The target was a bacterial RsbT co-antagonist protein RsbRD N-terminal domain-containing protein, represented by this sequence: MERMAEKESYLSPVSKKLVEMIEKDAKNLASAYLQEVKKHPNLPTYHSLPEKEVYERAYQVYSQLERWISYELESEKMREHWIELGRQRRLEGFSLPEIFLSLCLERKQLWNKIQAEGLLDNALDLYQALELYNRIVTFFDRALYYAIIGYYS

The starting design was a minibinder of 65 residues: MQIYIDFVKRFIRRQKAIYRKIEGAAEENGYGPQLLEVLEFIQEYIDQLERQLRRLEREKAEMQQ

Modelled complex:
């Protein structure tokens, strides 16, 4: 259940530390994403893209994760970004299932990273890590929805 | 344990909500094979989460014996 909007942009100190660790590891996360894309049989259109382009698309999200999961000051720009992405993916010949799967793979790397950072230290750290992941999932859910909107625009 | 259970329940509700939003888009743009496939993927994810939830609740019940 969401609180009033004014509180949704704040990250707890543990969540903020996790985000900083993810952003510092963005190169490795983008590389892992690229490898997952390359071997996934249901992403043929992504296989035809230059590897650098696939890498950079994920890197831009991972290296600036705090900005992407923030909501108020950039929500209109983020919504328009995903709408335009959906429009462009349609023009490039991507299918909606491919867009969905690519977003799932992007999110997967973030979950793997959060798990790897020792979420099991104590109950407070677990709670904060799960709240961060909830914000990450919300971001990707919105990205998917607006990409679908853009795809049909 | 209960923290994680509550979190998984929240995820399930969220995925069901996004499922309904995408159904709305399908009504406006037509139920084509692409949107149906996306809905099937989301439904499979919901099913996986519900299986995980049942496992967690079973584990909690066993710990409380």
């Amino acid at each position: 259940m969401e609180r009033m909007a004014e509180k949704e942009s704040y990250l707890s100190p543990v969540s903020k530390k996790l985000v900083e660790m993810i952003e510092k590891d963005a190169k490795n996360l983008a590389s892992a994403y690229l490898q997952e894309v390359k071997k996934h049989p249901n992403l043929p259109t992504y296989h035809s893209l230059p590897e650098k382009e696939v890498y950079e698309r994920a890197y831009q999200v991972y290296s600036q994760l705090e900005r992407w999961i923030s909501y108020e000051l950039e929500s209109e720009k983020m919504r328009e970004h995903w709408i335009e992405l959906g429009r462009q993916r349609r023009l490039e010949g991507f299918s909606l299932p491919e867009i969905f799967l690519s977003l799932c793979l992007e999110r997967k790397q973030l979950w793997n990273k959060i798990q790897a950072e020792g979420l099991l230290d104590n109950a407070l750290d677990l709670y904060q890590a799960l709240e961060l992941y909830n914000r990450i999932v919300t971001f990707f859910d919105r990205a998917l929805y607006y990409a679908i909107i853009g795809y049909y625009s | 344990m209960q923290i994680y259970i509550d979190f998984v329940k929240r995820f399930i509700r969220r995925q069901k909500a996004i499922y309904r939003k995408i159904e709305g888009a399908a009504e406006e743009n037509g139920y084509g094979p692409q949107l149906l496939e996306v809905l099937e993927f989301i439904q499979e994810y919901i099913d996986q989460l519900e299986r995980q939830l049942r496992r967690l609740e079973r584990e909690k019940a066993e710990m409380q014996q």

The site was mostly helical and rich in nonpolar and aromatic side chains. Binder helix 1 ran along the target from Y127 to Y152, passing the nonpolar surface of L130, Y133 and V137, the polar pair N134 and T138, and then L144, Y145 and I148. Binder helix 2 covered a neighbouring target patch around L96, P97 and F100.

All structures here were computed, and each verdict on binding is a prediction from a modelled interface, not a measurement.

## Trial 1: F7L

F7L, applied to the starting design, yielded a far looser predicted binder. The ring of F7, on binder helix 1, had rested against target L130 and Y133. Leucine is also hydrophobic but lacks that broad, flat face, which may have mattered here. The variant could not be placed reliably, so its contacts were unknown.

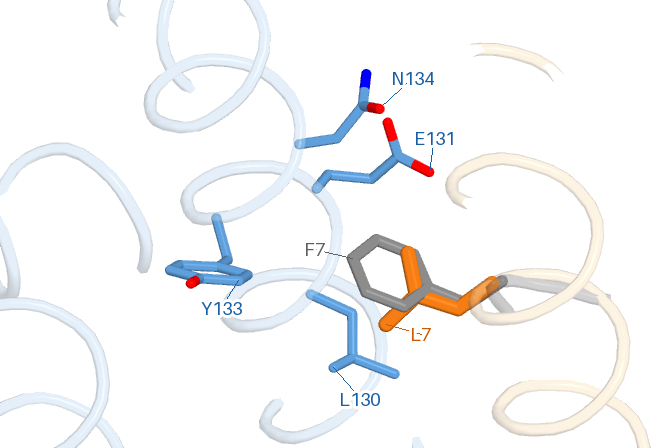
F7L overlaid on the earlier pose, with the old side chain in gray, the new one in orange, and target L130, E131, Y133 and N134 in blue. Here and below, any dashes link polar atoms that lie close in one sampled model; the discussion ignores those that don't recur across predictions.

## Trial 2: F7Y, Q34A and I42V

The prediction for F7Y, Q34A and I42V together was reduced affinity relative to the start. The binder sat differently, with Y7 against target Y127 instead of L130 and Y133. On helix 2, Q34 had hydrogen-bonded to target Y151 and the backbone of L96, whereas alanine, lacking the side-chain amide, only touched P97. V42 lost the contact that isoleucine had made with target F100. Any of these losses could have contributed, and none of the mutations was kept.

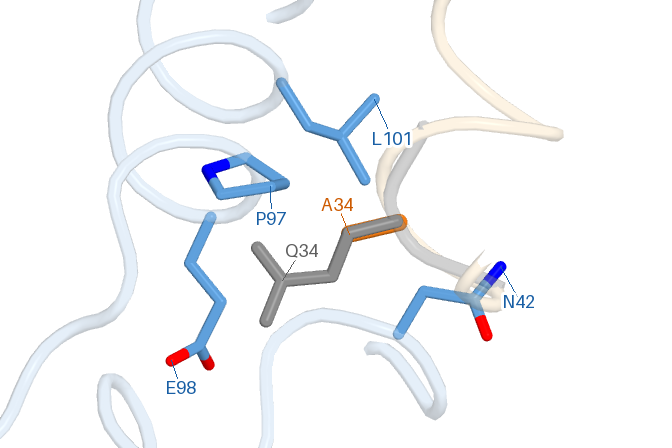
Q34A in the variant's pose, with target N42, P97, E98 and L101.

## Trial 3: R14Q

Within the binder, the R14Q change increased predicted affinity for the target. R14, on helix 1, had hydrogen-bonded to target N134 and T138. Glutamine kept a bond to T138 and reached the backbone of N134. Its shorter, neutral side chain can both donate and accept hydrogen bonds, which probably suited this uncharged polar pair. Although binder F41 lost contact with target P97 and L101, this became the best design so far.

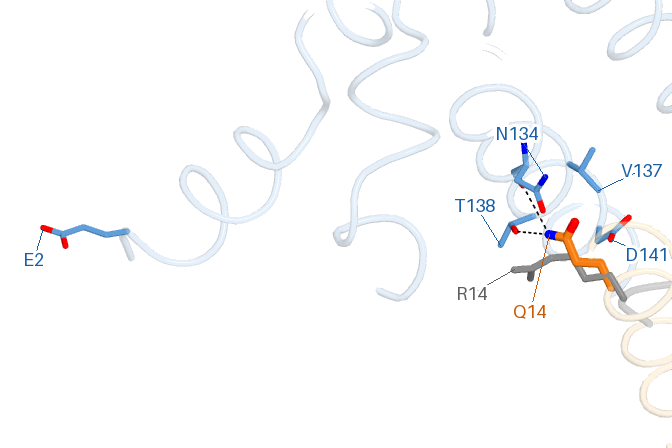
R14Q beside target N134, V137, T138 and D141.

## Trial 4: I18H

I18H, applied to the R14Q design, yielded a binder with about the same predicted affinity. I18, on helix 1, had lain against target D141. Histidine found no steady partner, and the binder shifted its pose. The contacts did not explain why this cost so little. Isoleucine was retained.

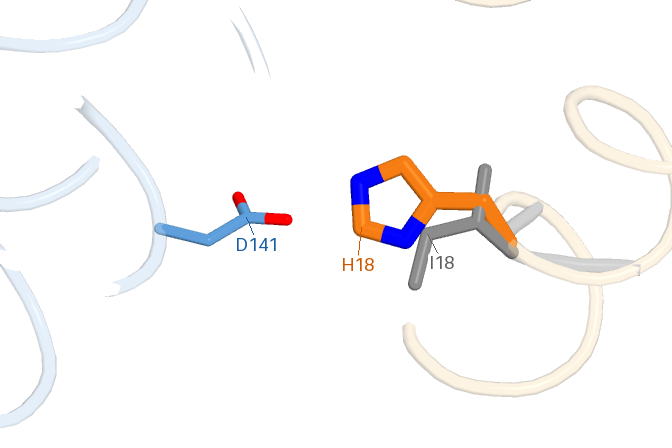
I18H in the variant's pose, with target D141.

## Trial 5: K21A

K21A was predicted to be strongly affinity-reducing. K21, further along helix 1, had leaned on target Y145. The long hydrocarbon stem of lysine can lie across an aromatic ring while its charged tip stays in water, and alanine was probably too short to replace it. A21 made no lasting target contact, the binder moved, and the mutation was dropped.

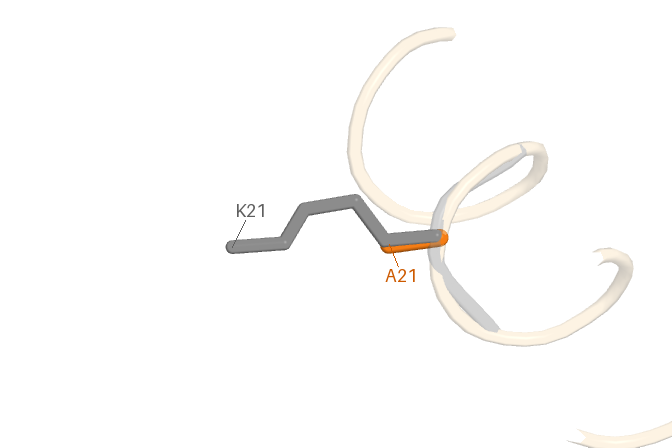
K21A, with the earlier binder overlaid on the variant's pose.

## Trial 6: I3E, F7L and E37R

Together, the I3E, F7L and E37R changes greatly decreased predicted affinity. In the best design so far, binder I3 touched target A123, L126 and Y127, F7 touched target L130, Y133 and N134, and E37 met target P97. No dependable pose emerged for the variant, which was set aside. A charge at position 3 may have been unwelcome among largely nonpolar neighbours, but F7L alone had been very costly in trial 1, so the other mutations could not be judged.

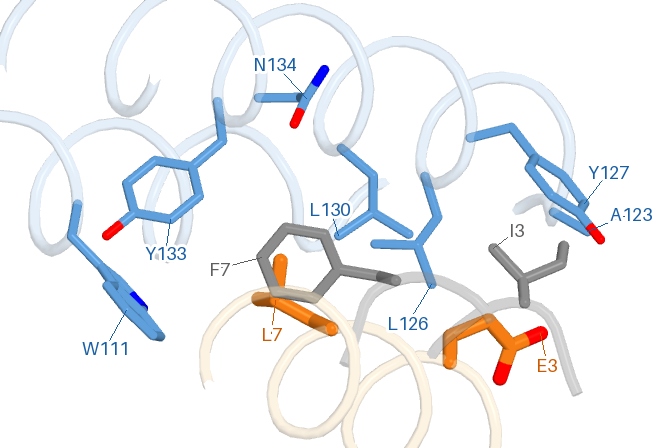
F7L and I3E among target W111, A123, L126, Y127, L130, Y133 and N134.

## Trial 7: F11L

F11L, applied to the R14Q design, yielded a far tighter predicted binder. Both side chains at this helix 1 position rested on target V137, so the new contacts lay elsewhere: binder F7 reached target W111, binder Q14 met target V137, and binder Y31 met target Y152. One reading is that phenylalanine had been too bulky here, and leucine let the surrounding interface settle. F11L was carried forward with R14Q.

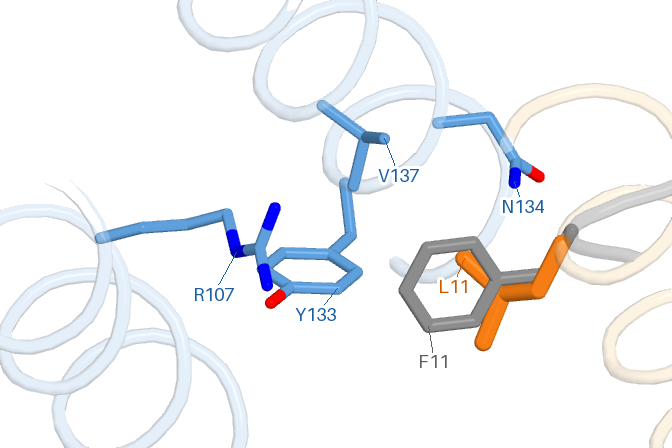
F11L with target R107, Y133, N134 and V137.

## Trial 8: F7R

The computed verdict on F7R was a large loss of affinity. Binder F7 now sat among target W111, L130, Y133 and N134, while arginine only grazed target E131 in an altered pose. Burying a charged group is costly, so arginine was probably a poor occupant of this largely nonpolar pocket. F7 stayed.

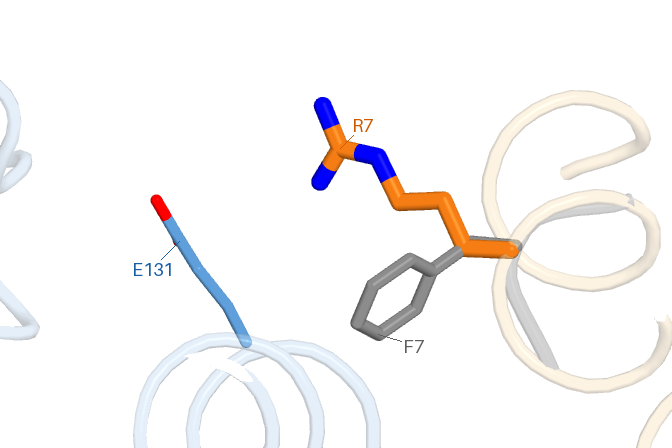
F7R in the variant's pose, with target E131.

## Trial 9: K21F

Within the binder, the K21F change sharply decreased predicted affinity. Phenylalanine might seem a natural partner for target Y145, which lysine had touched, but it held no steady contact and the binder was repositioned. Taken with K21A, this suggested that the position needed the flexible reach or the charge of lysine, which was retained.

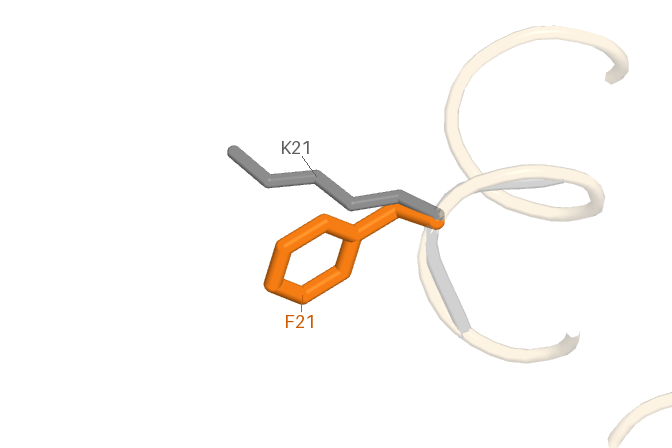
K21F, with the earlier binder overlaid on the variant's pose.

## Trial 10: Q14A

Q14A, applied to the best design so far, yielded a looser predicted binder. Q14 had hydrogen-bonded to target T138 and to both the side chain and backbone of N134, while also touching V137. Alanine merely brushed target D141. Binder R10 lost its hydrogen bond to target N134 as well, and a new contact between binder I18 and target Y145 apparently did not make up for the missing polar network. Glutamine was kept.

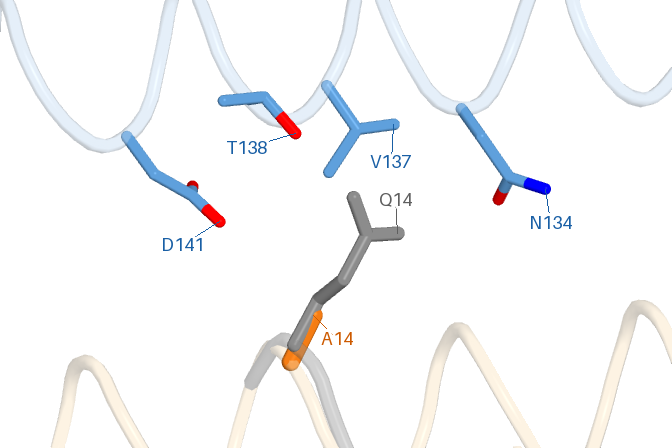
Q14A facing target N134, V137, T138 and D141.

## Trial 11: F7V

F7V was modelled as strongly affinity-reducing. Valine still touched target W111 and L130 but no longer reached Y133 or N134, and binder Q14 lost its bond to the backbone of target N134. As with leucine, being hydrophobic was not enough, probably because spanning the pocket took the whole phenyl ring. The mutation was discarded.

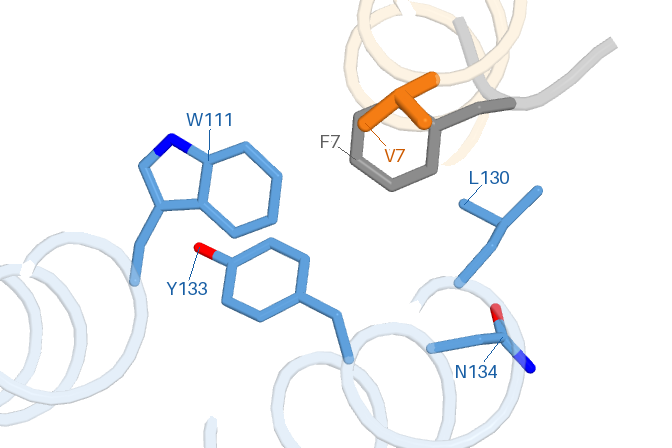
F7V among target W111, L130, Y133 and N134.

## Trial 12: L35M

The L35M change did not appreciably alter predicted affinity. On binder helix 2, L35 lay against target L96 and I148. Methionine, similarly nonpolar but longer, kept both contacts and added target Y152. Either side chain seemed adequate for this patch, and since the extra contact brought no clear benefit, leucine remained.

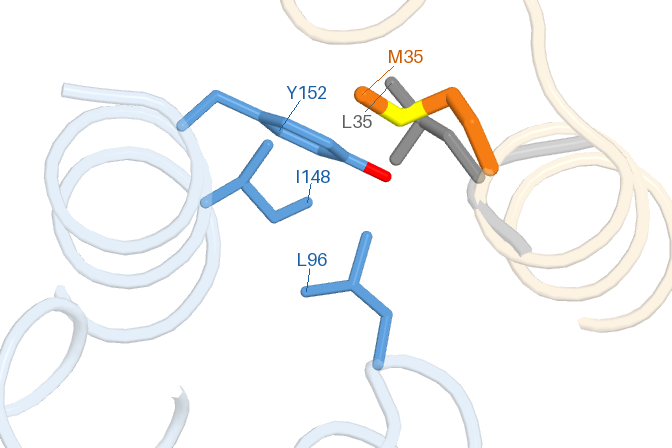
L35M with target L96, I148 and Y152.

## Trial 13: K21A in the F11L background

K21A, applied this time to the design carrying both F11L and R14Q, yielded a far looser predicted binder. As in trial 5, the contact with target Y145 disappeared and the pose changed. The gain from F11L had evidently not made this lysine dispensable, so it stayed.

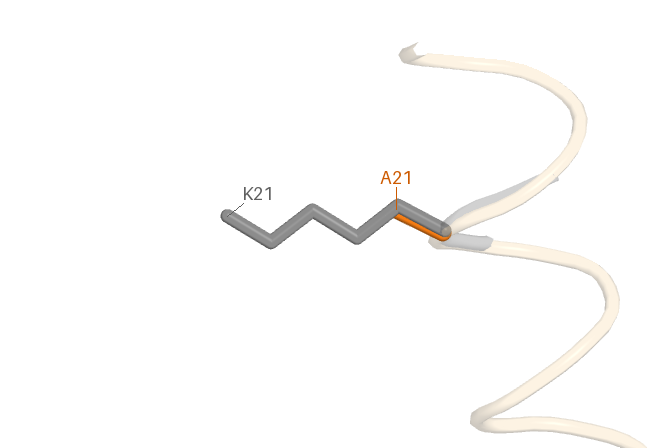
K21A, with the preceding design superimposed on the variant's pose.

## Trial 14: A25L, G32D and F41Y

The combination of A25L, G32D and F41Y was predicted to be affinity-enhancing. On helix 1, A25 had only skimmed target Y145 and I149, whereas leucine packed against both and against I148, plausibly filling spare space. In the binder's loop, G32 had scarcely reached target Y152, and aspartate both lay against it and hydrogen-bonded to it. On helix 2, F41Y kept the contact with target F100 and exchanged P97 for L101.

Binder N29 and L35 also gained contact with target Y152 as binder Y31 lost it, and binder R10 stopped packing against target N134. No mutation was tested alone, so the gain belonged to the set, and all three were carried forward.

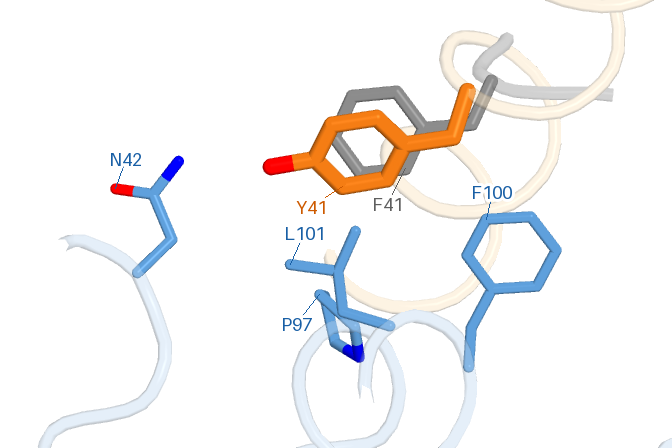
F41Y with target N42, P97, F100 and L101.

## Trial 15: N29Q

Within this updated binder, the N29Q change left predicted affinity about the same. N29, late in helix 1, rested on target Y152, and so did glutamine. Lengthening the amide side chain by one carbon seemed to offer nothing new, and asparagine was kept.

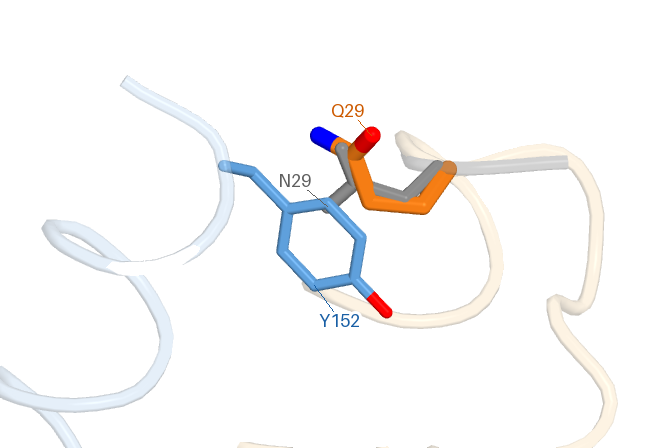
N29Q beside target Y152.

## Trial 16: N29Y

N29Y yielded a binder predicted to be roughly equivalent to the best design so far. Tyrosine also lay against target Y152. That two amides and an aromatic ring fared alike suggested a tolerant position at the rim of the interface. N29 again remained.

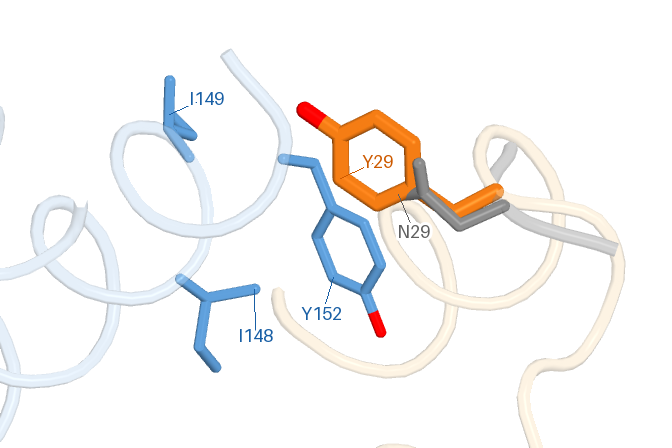
N29Y with target I148, I149 and Y152.

## Trial 17: I3L, L35F and V38W

The prediction for I3L, L35F and V38W together was a steep fall in affinity. Binder I3 had touched target A123 and L126. On helix 2, L35 had fitted against target L96, I148 and Y152, and V38 against target L96, P97 and F100. Two larger rings may have overcrowded this face, but the variant had no trustworthy pose and the effects could not be separated. None of the three was kept.

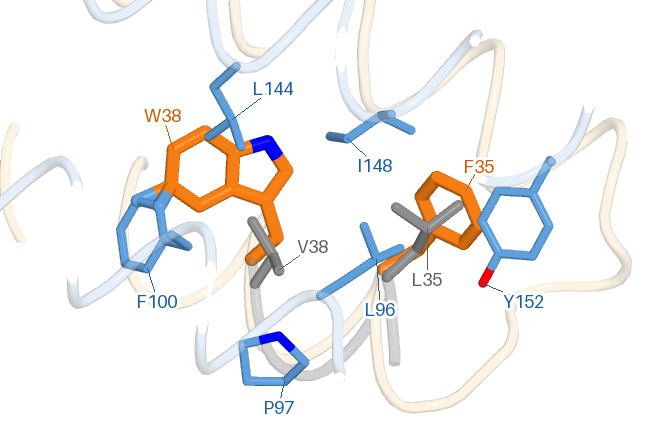
V38W and L35F with target L96, P97, F100, L144, I148 and Y152.

## The final design and what the target wanted

The best design overall carried F11L, R14Q, A25L, G32D and F41Y, and was predicted to bind far more tightly than the start, through a confidently modelled interface. Its sequence was: MQIYIDFVKRLIRQQKAIYRKIEGLAEENGYDPQLLEVLEYIQEYIDQLERQLRRLEREKAEMQQ

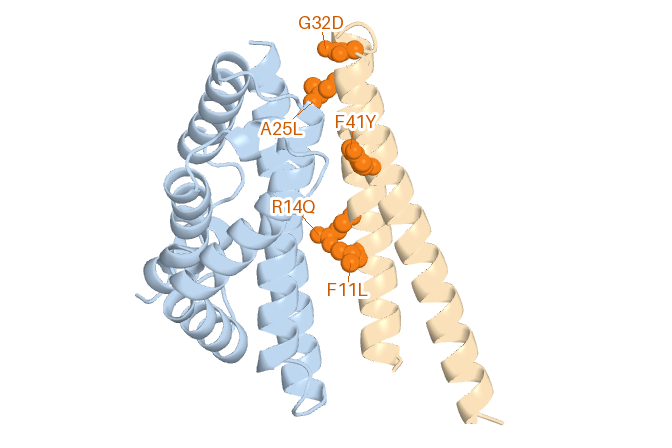
The whole final complex, with the target in pale blue, the binder in pale orange, and the side chains that differ from the start as orange spheres.

On binder helix 1, the predictions favored phenylalanine at position 7 to span target W111, L130 and Y133, but the smaller leucine at 11 against target V137. They favored glutamine at 14 to hydrogen-bond with target N134 and T138, and lysine at 21 against target Y145. Leucine at 25, aspartate at 32 and tyrosine at 41 were favored as a group, supplying nonpolar packing and a hydrogen bond to target Y152.

On helix 2, the favored design kept Q34 bonded to target Y151 and the L96 backbone, with aliphatic side chains at 35, 38 and 42 over the target patch around L96 and F100, though positions 34, 38 and 42 were varied only in combinations. Binder positions 18, 29 and 35 tolerated the single mutations tried without clear gain.

The predictions argued against a smaller or charged side chain at binder position 7, alanine at 14, and alanine or phenylalanine at 21. Less certainly, they also argued against trimming positions 34 and 42 or placing bulky rings at 35 and 38 together.